Side-chain recognition between a minibinder and a Corynebacterium methyltransferase

Target, methylated-DNA--protein-cysteine methyltransferase from Corynebacterium: MLIDSPIGPLSLSASGTGLTGISFGGPDGPPTPLLLDAARQLADYFAGTRRLFDVPLDLPAAGFRAAAQARLAEIPYGRTVTYAELAAMSGNPRAVRAAGSACATNPLPIIRPCHRVLRSDGSLGGYRGGLDAKRWLLDHEKRMSGTGGAPAQSNRS

Starting minibinder, 77 residues: SLLDYMAYLQAKYKKQIISYYKKYGGKKPKKYKKKFKRIKRYIKGLIEILSESATTKKEKKLLKKFKKLLKLIEKLE

Predicted complex (target, then binder):
């Protein structure tokens, strides 16, 4: 199922039991009740009216990569962590490169918010959707959390 | 609600189809042909879902609106 978004088209995929993937672009397909609910929650997120997702997920659970990808959802809306902090949250503070790889292979960007993970110097690092999309998502969340919905606040330090 | 989201989608697709018709006078540029095929497939899927689950007057009315929209996009093909 392909939906439009402020960061370009998103392709949603699901199994019979849960959401399995979000791609930046990619294949289209018919809607299902589960995919429609995921699309609705993403539309609410982009509108600034949703911070948390409750769509059923059907994802691998074993290993450090799955653990790190699951921990992404614990990073608060409008907040960021470093790749080293994600590695520590995931049970191995020395596995910083593996935490980076977990972000790069994250099957559910936005819902599992790998855009909230930065390099230690505050630079963006990488993002599957491209750095313009990562910057857009970070700016969106900062605007919606810092202003209480006021669109004019952009210059606070 | 999911029903409100489906109503939003119906209005959105209707606006997109009418906007393209007004801009191009019924001639579709090659790049919009794929977009119209996608919208048509999406509308067919929404009709199928509502046909299986619609029980209220609101749901049946929305189903009618999607069916009219499908006929409109097929006429523009």
């Amino acid at each position: 199922m392909l939906i439009d978004s402020p960061i370009g088209p998103l392709s949603l995929s699901a199994s019979g039991t849960g959401l399995t993937g979000i791609s930046f672009g990619g294949p289209d397909g018919p809607p299902t009740p589960l995919l429609l609910d995921a699309a609705r929650q993403l539309a609410d997120y982009f509108a600034g009216t949703r911070r948390l997702f409750d769509v059923p997920l059907d994802l691998p659970a074993a290993g450090f990569r799955a653990a790190a990808q699951a921990r992404l959802a614990e990073i608060p809306y409008g907040r960021t962590v470093t790749y080293a902090e994600l590695a520590a949250m995931s049970g191995n503070p020395r596995a910083v490169r593996a935490a980076g790889s977990a972000c790069a292979t994250n099957p559910l960007p936005i819902i599992r918010p790998c855009h909230r993970v930065l390099r230690s110097d505050g630079s963006l690092g990488g993002y599957r959707g491209g750095l313009d999309a990562k910057r857009w998502l970070l700016d969106h969340e900062k605007r919606m959390s810092g202003t209480g919905g006021a669109p004019a606040q952009s210059n606070r330090s | 609600s999911l029903l409100d989201y489906m109503a939003y989608l119906q209005a959105k697709y209707k606006k997109q189809i009418i906007s393209y018709y007004k801009k191009y006078g019924g001639k579709k540029p090659k790049k919009y042909k794929k977009k119209f095929k996608r919208i048509k497939r999406y509308i067919k899927g929404l009709i199928e879902i509502l046909s299986e689950s619609a029980t209220t007057k609101k749901e049946k009315k929305l189903l009618k609106k999607f069916k009219k929209l499908l006929k409109l996009i097929e006429k523009l093909e």

The site comprises the target's N-terminal strand (M1 to D4), a proline-rich loop (D28 to P33) and a helix bearing L36, A39 and R40. From the binder's first helix, L2 and Y5 lie against the target helix, and K12 pairs with target D4. From its second helix, R38, R41, Y42, L46 and I49 run along the strand and loop. All structures and binding effects described here are predicted by computation, and none is measured.

1. The first substitution is L46I, in the binder's second helix, where the leucine rests against target P31 and L36. Computed binding goes up sharply from the starting design, and the variant becomes the running best. The isoleucine only grazes those same residues, so the contacts do not explain the gain. Its branched shape may let the surrounding helix settle better.

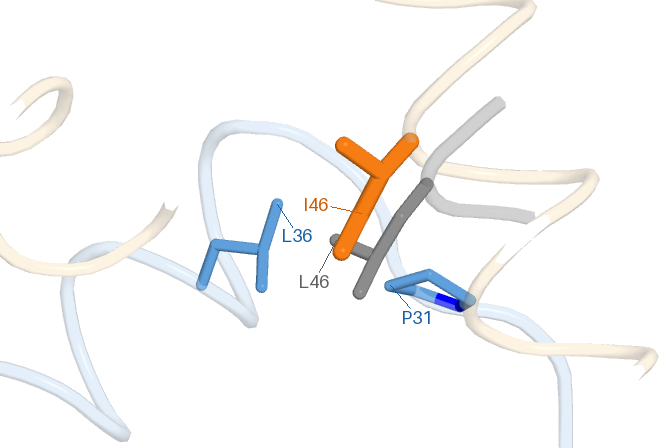
Binder substitution L46I, with the old side chain in gray, the new one in orange and target P31 and L36 in blue. Only one of the repeated predictions is pictured each time, with dashes for its possible hydrogen bonds; some don't hold up in repeat predictions, and the text doesn't count them.

2. This round combines Y5W, L9E, R41K and I49F. Binder Y5 lies against target A39 and R40, L9 brushes target L36, R41 forms a salt bridge with target D28, and I49 meets target T32 and P33. The variant scores far below the running best and is dropped. It has no reliably modelled position on the target, and no single substitution can be blamed.

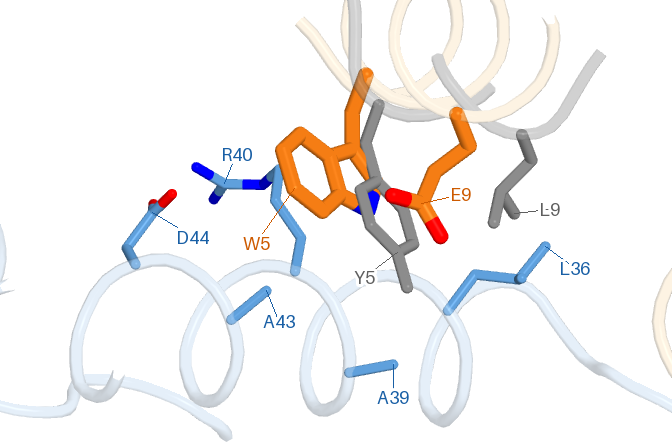
Y5W and L9E with target L36, A39, R40, A43 and D44.

3. I49F is now tried alone, replacing the isoleucine that meets target T32 and P33. Computed binding goes down steeply, and I49 stays. No dependable bound arrangement emerges, perhaps because a rigid ring is too bulky for this end of the loop. This substitution would suffice to account for the loss in round 2, though that does not clear the others.

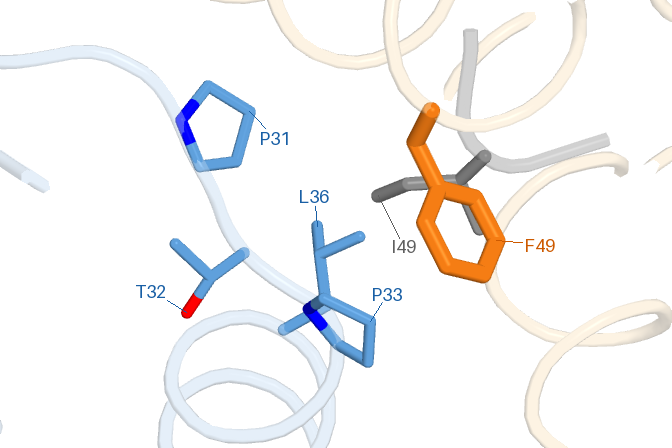
I49F beside target P31, T32, P33 and L36.

4. R41K exchanges one cation for another where the arginine pairs with target D28 and lies along G29 and P30. Computed binding is essentially unchanged, so R41 is retained. The lysine keeps the G29 and P30 contacts but loses the salt bridge, which binder R38 takes up. That handover may explain why the exchange is tolerated.

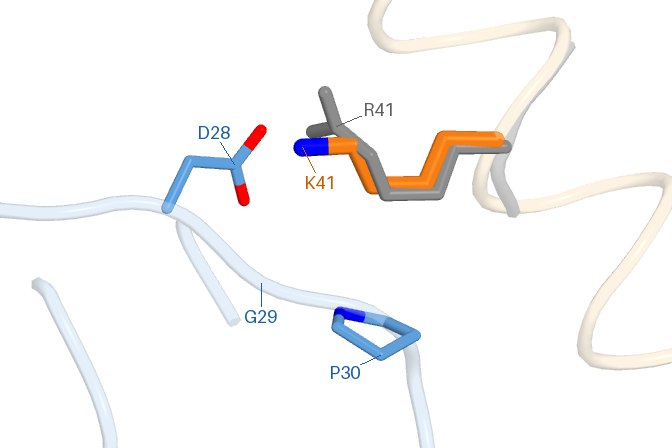
R41K beside target D28, G29 and P30.

5. I18F and S19A in the first helix come with E48K and E52K in the second. None of the original residues has a lasting contact with the target. The variant scores about level with the running best and is not kept. The new side chains also stay clear of the target, which probably explains why even two charge reversals matter so little.

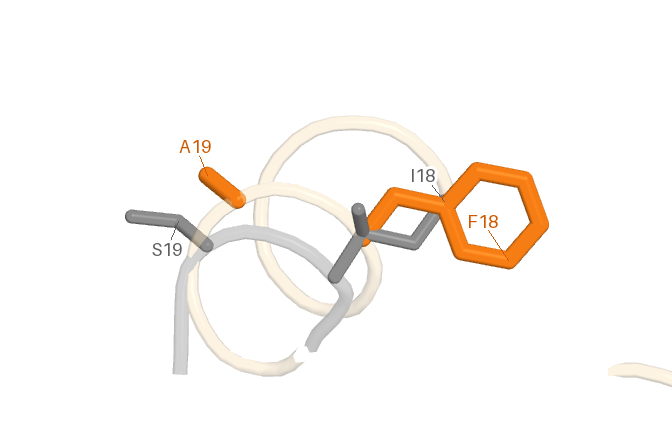
I18F and S19A, with no target residue near enough to be drawn.

6. The substitutions are M6L, L9Y, G45W and I49M. Binder M6 and L9 graze target L36, G45 grazes target P31, and I49 sits against target T32 and P33. Computed binding goes far down, and the set is discarded. The complex cannot be modelled with confidence. A tryptophan in place of glycine could crowd the loop, but its effect is not isolated.

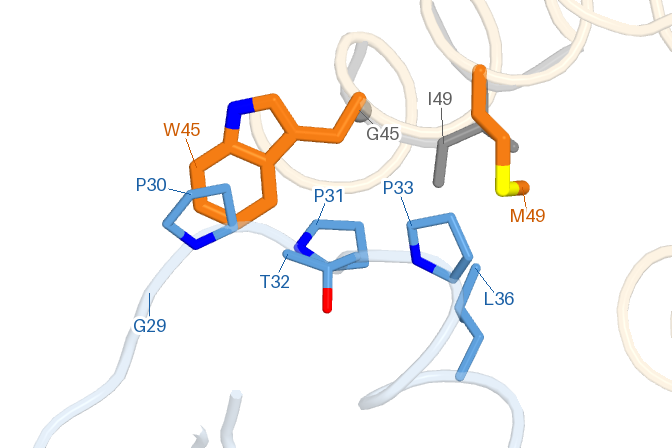
G45W and I49M, laid onto the earlier design's pose, with target G29 to P33 and L36.

7. Y42H replaces a tyrosine that touches target M1, D28 and P31 and hydrogen-bonds to both D28 and the backbone of target L2. The variant scores far above the running best and takes its place. The histidine keeps the M1 contact and the hydrogen bond to D28. Elsewhere, binder M6 and I46 close onto target L36, and binder R41 fits more snugly against D28. The smaller ring plausibly lets both helices seat better, outweighing the contacts it gives up.

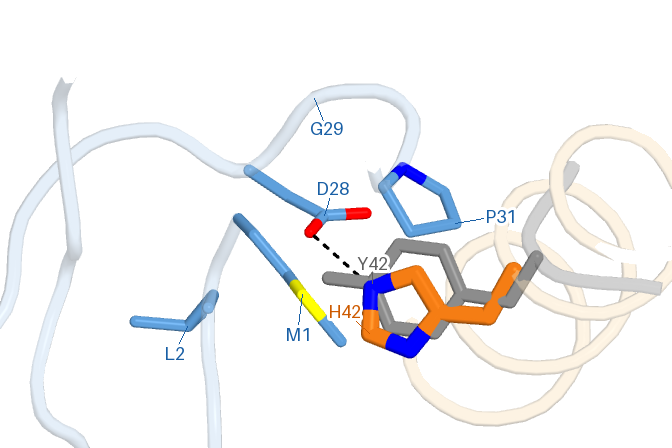
Y42H among target M1, L2, D28, G29 and P31.

8. L2P, R38L, R41K and I46Y are made together. Binder L2 touches target P33, L36 and D37, R38 and R41 pair with target D4 and D28 respectively, and I46 meets target L36. The result scores far below the running best and is set aside, with no trustworthy placement on the target. Lost charge at 38, added bulk at 46 or a proline constraining the backbone could each contribute.

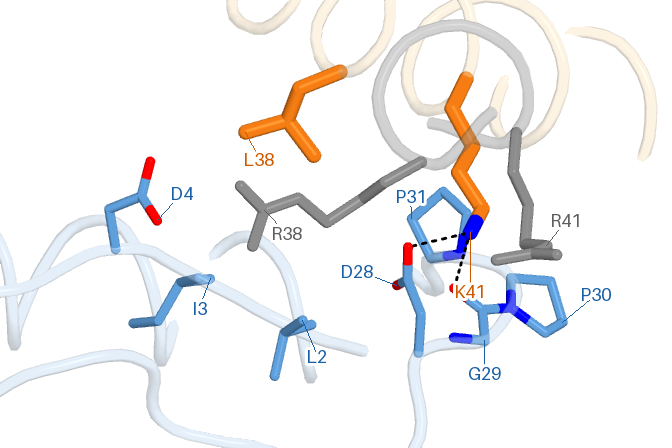
R41K and R38L with target L2 to D4 and D28 to P31.

9. R41Q puts a neutral amide in place of the arginine that runs along target D28, G29 and P30 and forms a salt bridge with D28. Computed binding goes down, and R41 stays. The glutamine still lies along G29 and P30, and hydrogen-bonds to D28 and the G29 backbone. Neutral hydrogen bonds apparently do not make up for a positive charge near this aspartate.

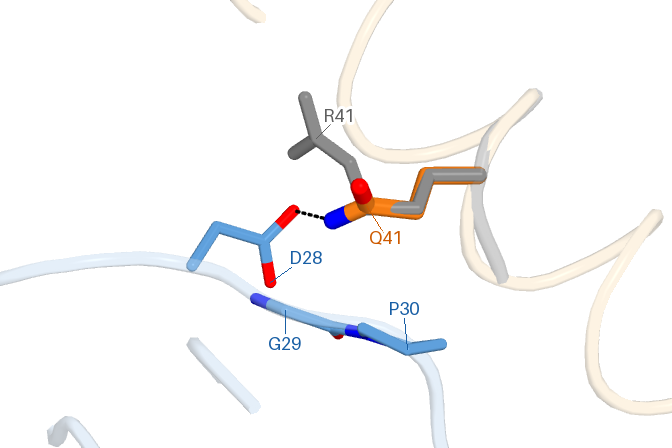
R41Q beside target D28, G29 and P30.

10. This round joins Y5I, R38K and I49L with the reversion I46L. Binder Y5 contacts target A39 and R40, R38 contacts target L2, D4 and D28, I46 contacts target L36, and I49 contacts target T32 and P33. Computed binding goes down heavily, so the running best stands. No credible complex is predicted. Round 1 casts suspicion on the reversion, although the other substitutions may share responsibility.

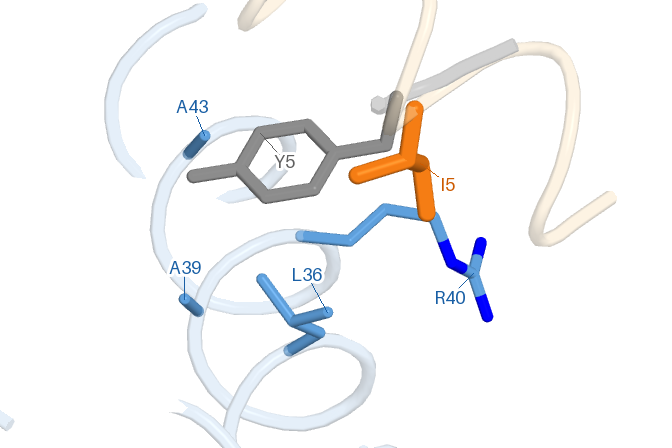
Y5I, laid onto the earlier design's pose, with target L36, A39, R40 and A43.

11. R38H alters the arginine that leans on target L2 and D28 and forms a salt bridge with target D4. This variant scores below the running best and is not carried forward. The histidine still touches target L2 and D28 and adds a hydrogen bond to D28, but the link to D4 is gone. A long, positive side chain seems better suited to a position between two aspartates.

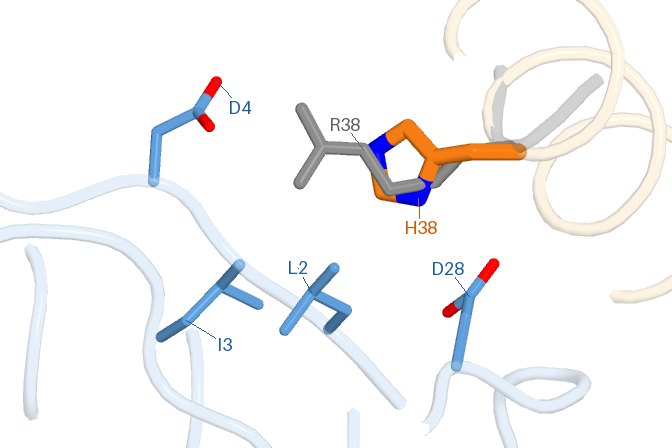
R38H with target L2, I3, D4 and D28.

12. Y5V, M6F and L9Q in the first helix accompany R41K. Binder Y5 rests on target A39 and R40, M6 and more faintly L9 touch target L36, and R41 pairs with target D28. Computed binding goes down a long way, and none is kept. The bound geometry is too uncertain to assign contacts. Since R41K was neutral on an earlier design, the first-helix substitutions are the likelier cause.

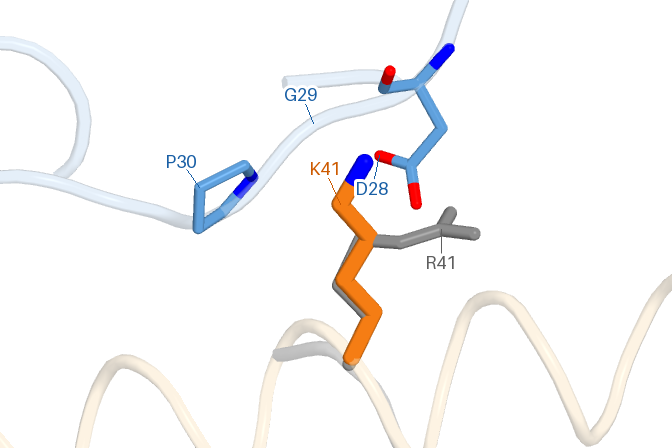
R41K, laid onto the earlier design's pose, with target D28, G29 and P30.

13. Next come L2I, Y5F, I46S and I49M. Binder L2 meets target P33, L36 and D37, Y5 meets target A39 and R40, I46 meets target L36, and I49 meets target T32 and P33. The combination scores far below the running best and is dropped. Binder I2 loses P33, and S46 leaves L36 and only skims P31, while F5 adds L36 and A43 and M49 adds L36. Losing nonpolar bulk at 46 is one possible cause, and the added contacts evidently do not rescue the set.

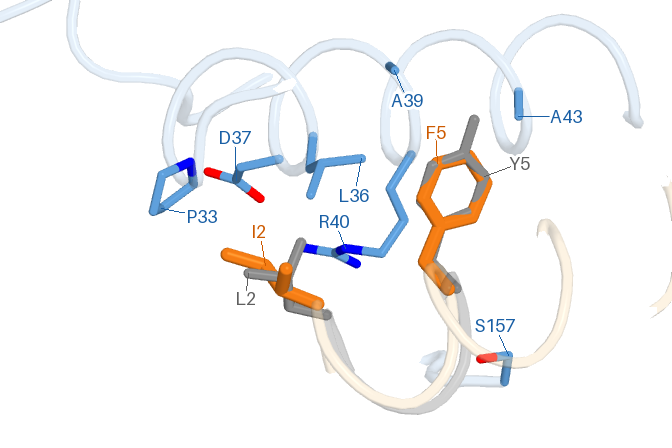
Y5F and L2I with target residues including P33, L36, D37, A39, R40 and A43.

14. Y5W and L9I are paired with R41A and H42K. Binder Y5 and, lightly, L9 touch the target helix, R41 pairs with target D28, and H42 touches target M1 and hydrogen-bonds to D28. Computed binding goes down sharply, leaving the running best in place. The variant finds no well-defined position. Replacing two partners of D28 at once may be costly, but so may the larger ring at 5.

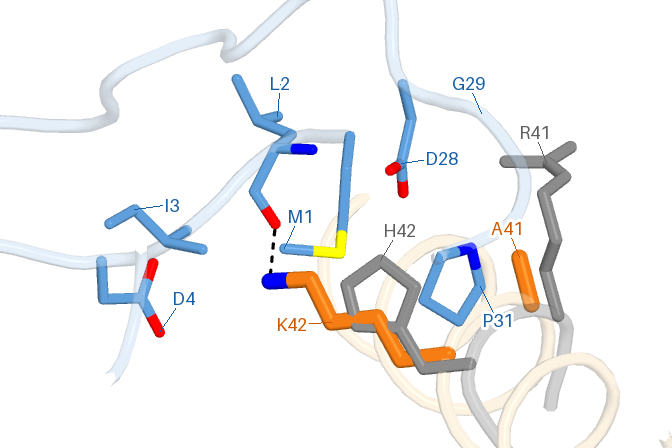
H42K and R41A with target M1 to D4, D28, G29 and P31.

15. Y5F alone removes the hydroxyl from the ring that lies against target A39 and R40. Computed binding holds about steady, and the running best is unchanged. The phenylalanine makes the same contacts, suggesting that the ring does the work here and the hydroxyl adds little.

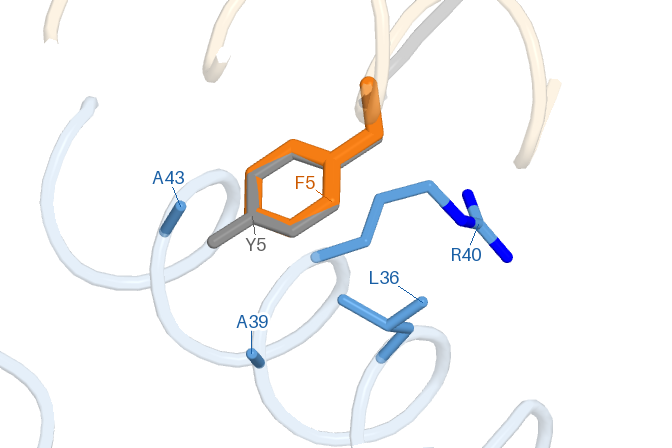
Y5F with target L36, A39, R40 and A43.

16. Y5F returns with Y8S, K33R and I43T. Of the original residues, only Y5 is in sustained contact with the target, at A39 and R40. The variant scores above the running best, and all four substitutions are carried forward. F5 keeps the ring's contacts, while binder S8, R33 and T43 make no lasting ones. Because Y5F alone was neutral, the gain probably involves the others, singly or in combination, but their contacts do not show how.

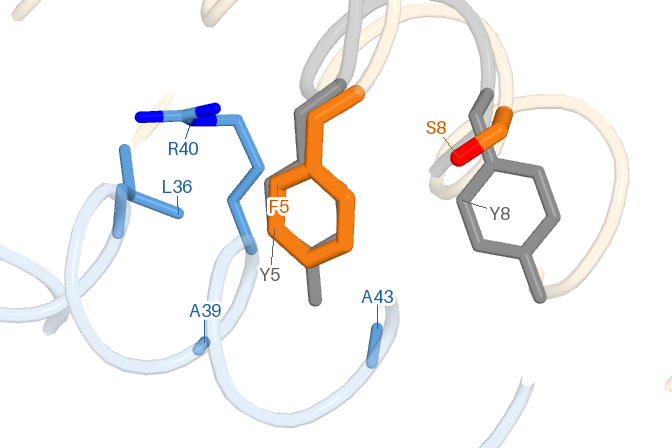
Y5F and Y8S with target L36, A39, R40 and A43.

17. R41E reverses the charge of the residue that pairs with target D28 and lies along G29 and P30. Computed binding goes down, and the arginine is kept. The glutamate loses those contacts and merely brushes target P31. Repulsion from D28 is a likely reason, consistent with lysine being tolerated here and glutamine falling short.

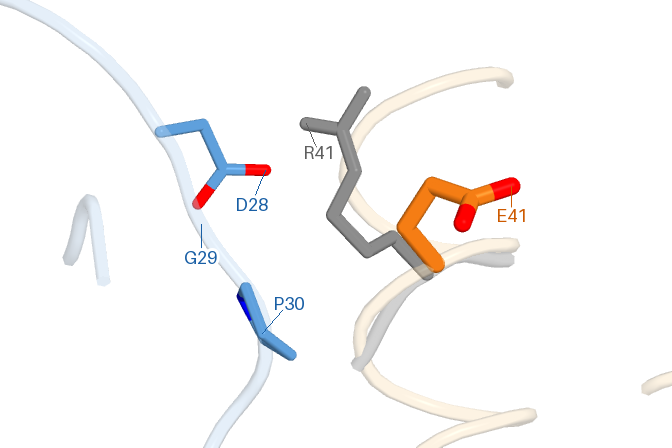
R41E beside target D28, G29 and P30.

The best design overall comes from round 16. It carries Y5F, Y8S, K33R, Y42H, I43T and L46I, scores far above the starting design, and has a confidently predicted interface.

Final sequence: SLLDFMASLQAKYKKQIISYYKKYGGKKPKKYRKKFKRIKRHTKGIIEILSESATTKKEKKLLKKFKKLLKLIEKLE

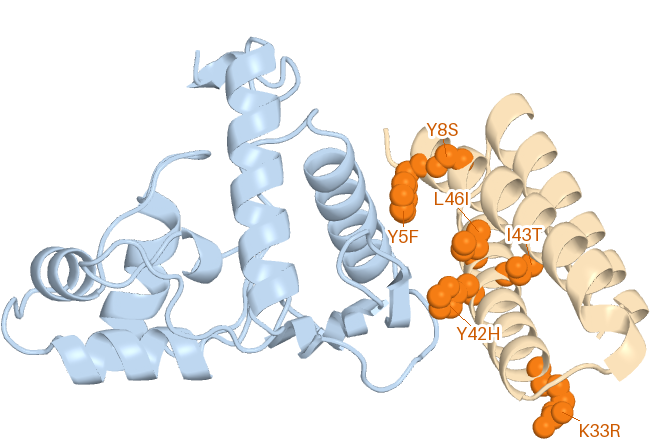
The whole final complex, with the target in pale blue, the binder in pale orange and side chains that differ from the start as orange spheres.

Around target D4 and D28, the predictions favor long, positive side chains. Binder R38 pairs with D4, as does K35 in the final model, and R41 pairs with D28. Lysine is tolerated at 41 in its one isolated test, whereas glutamine or glutamate there, or histidine at 38, lowers computed binding. At binder position 42, histidine is much preferred to tyrosine, offering a compact ring that touches target M1 and hydrogen-bonds to D28.

Along the target's helix and loop, the predictions favor nonpolar side chains of particular shapes. Binder L2, M6 and I46 gather around target L36, with isoleucine well ahead of leucine at 46. Phenylalanine or tyrosine at 5 covers target A39 and R40, and isoleucine at 49 fits target T32 and P33, where phenylalanine is to be avoided. Replacing several interface residues at once is also disfavored, since every such combination tried lowers computed binding greatly.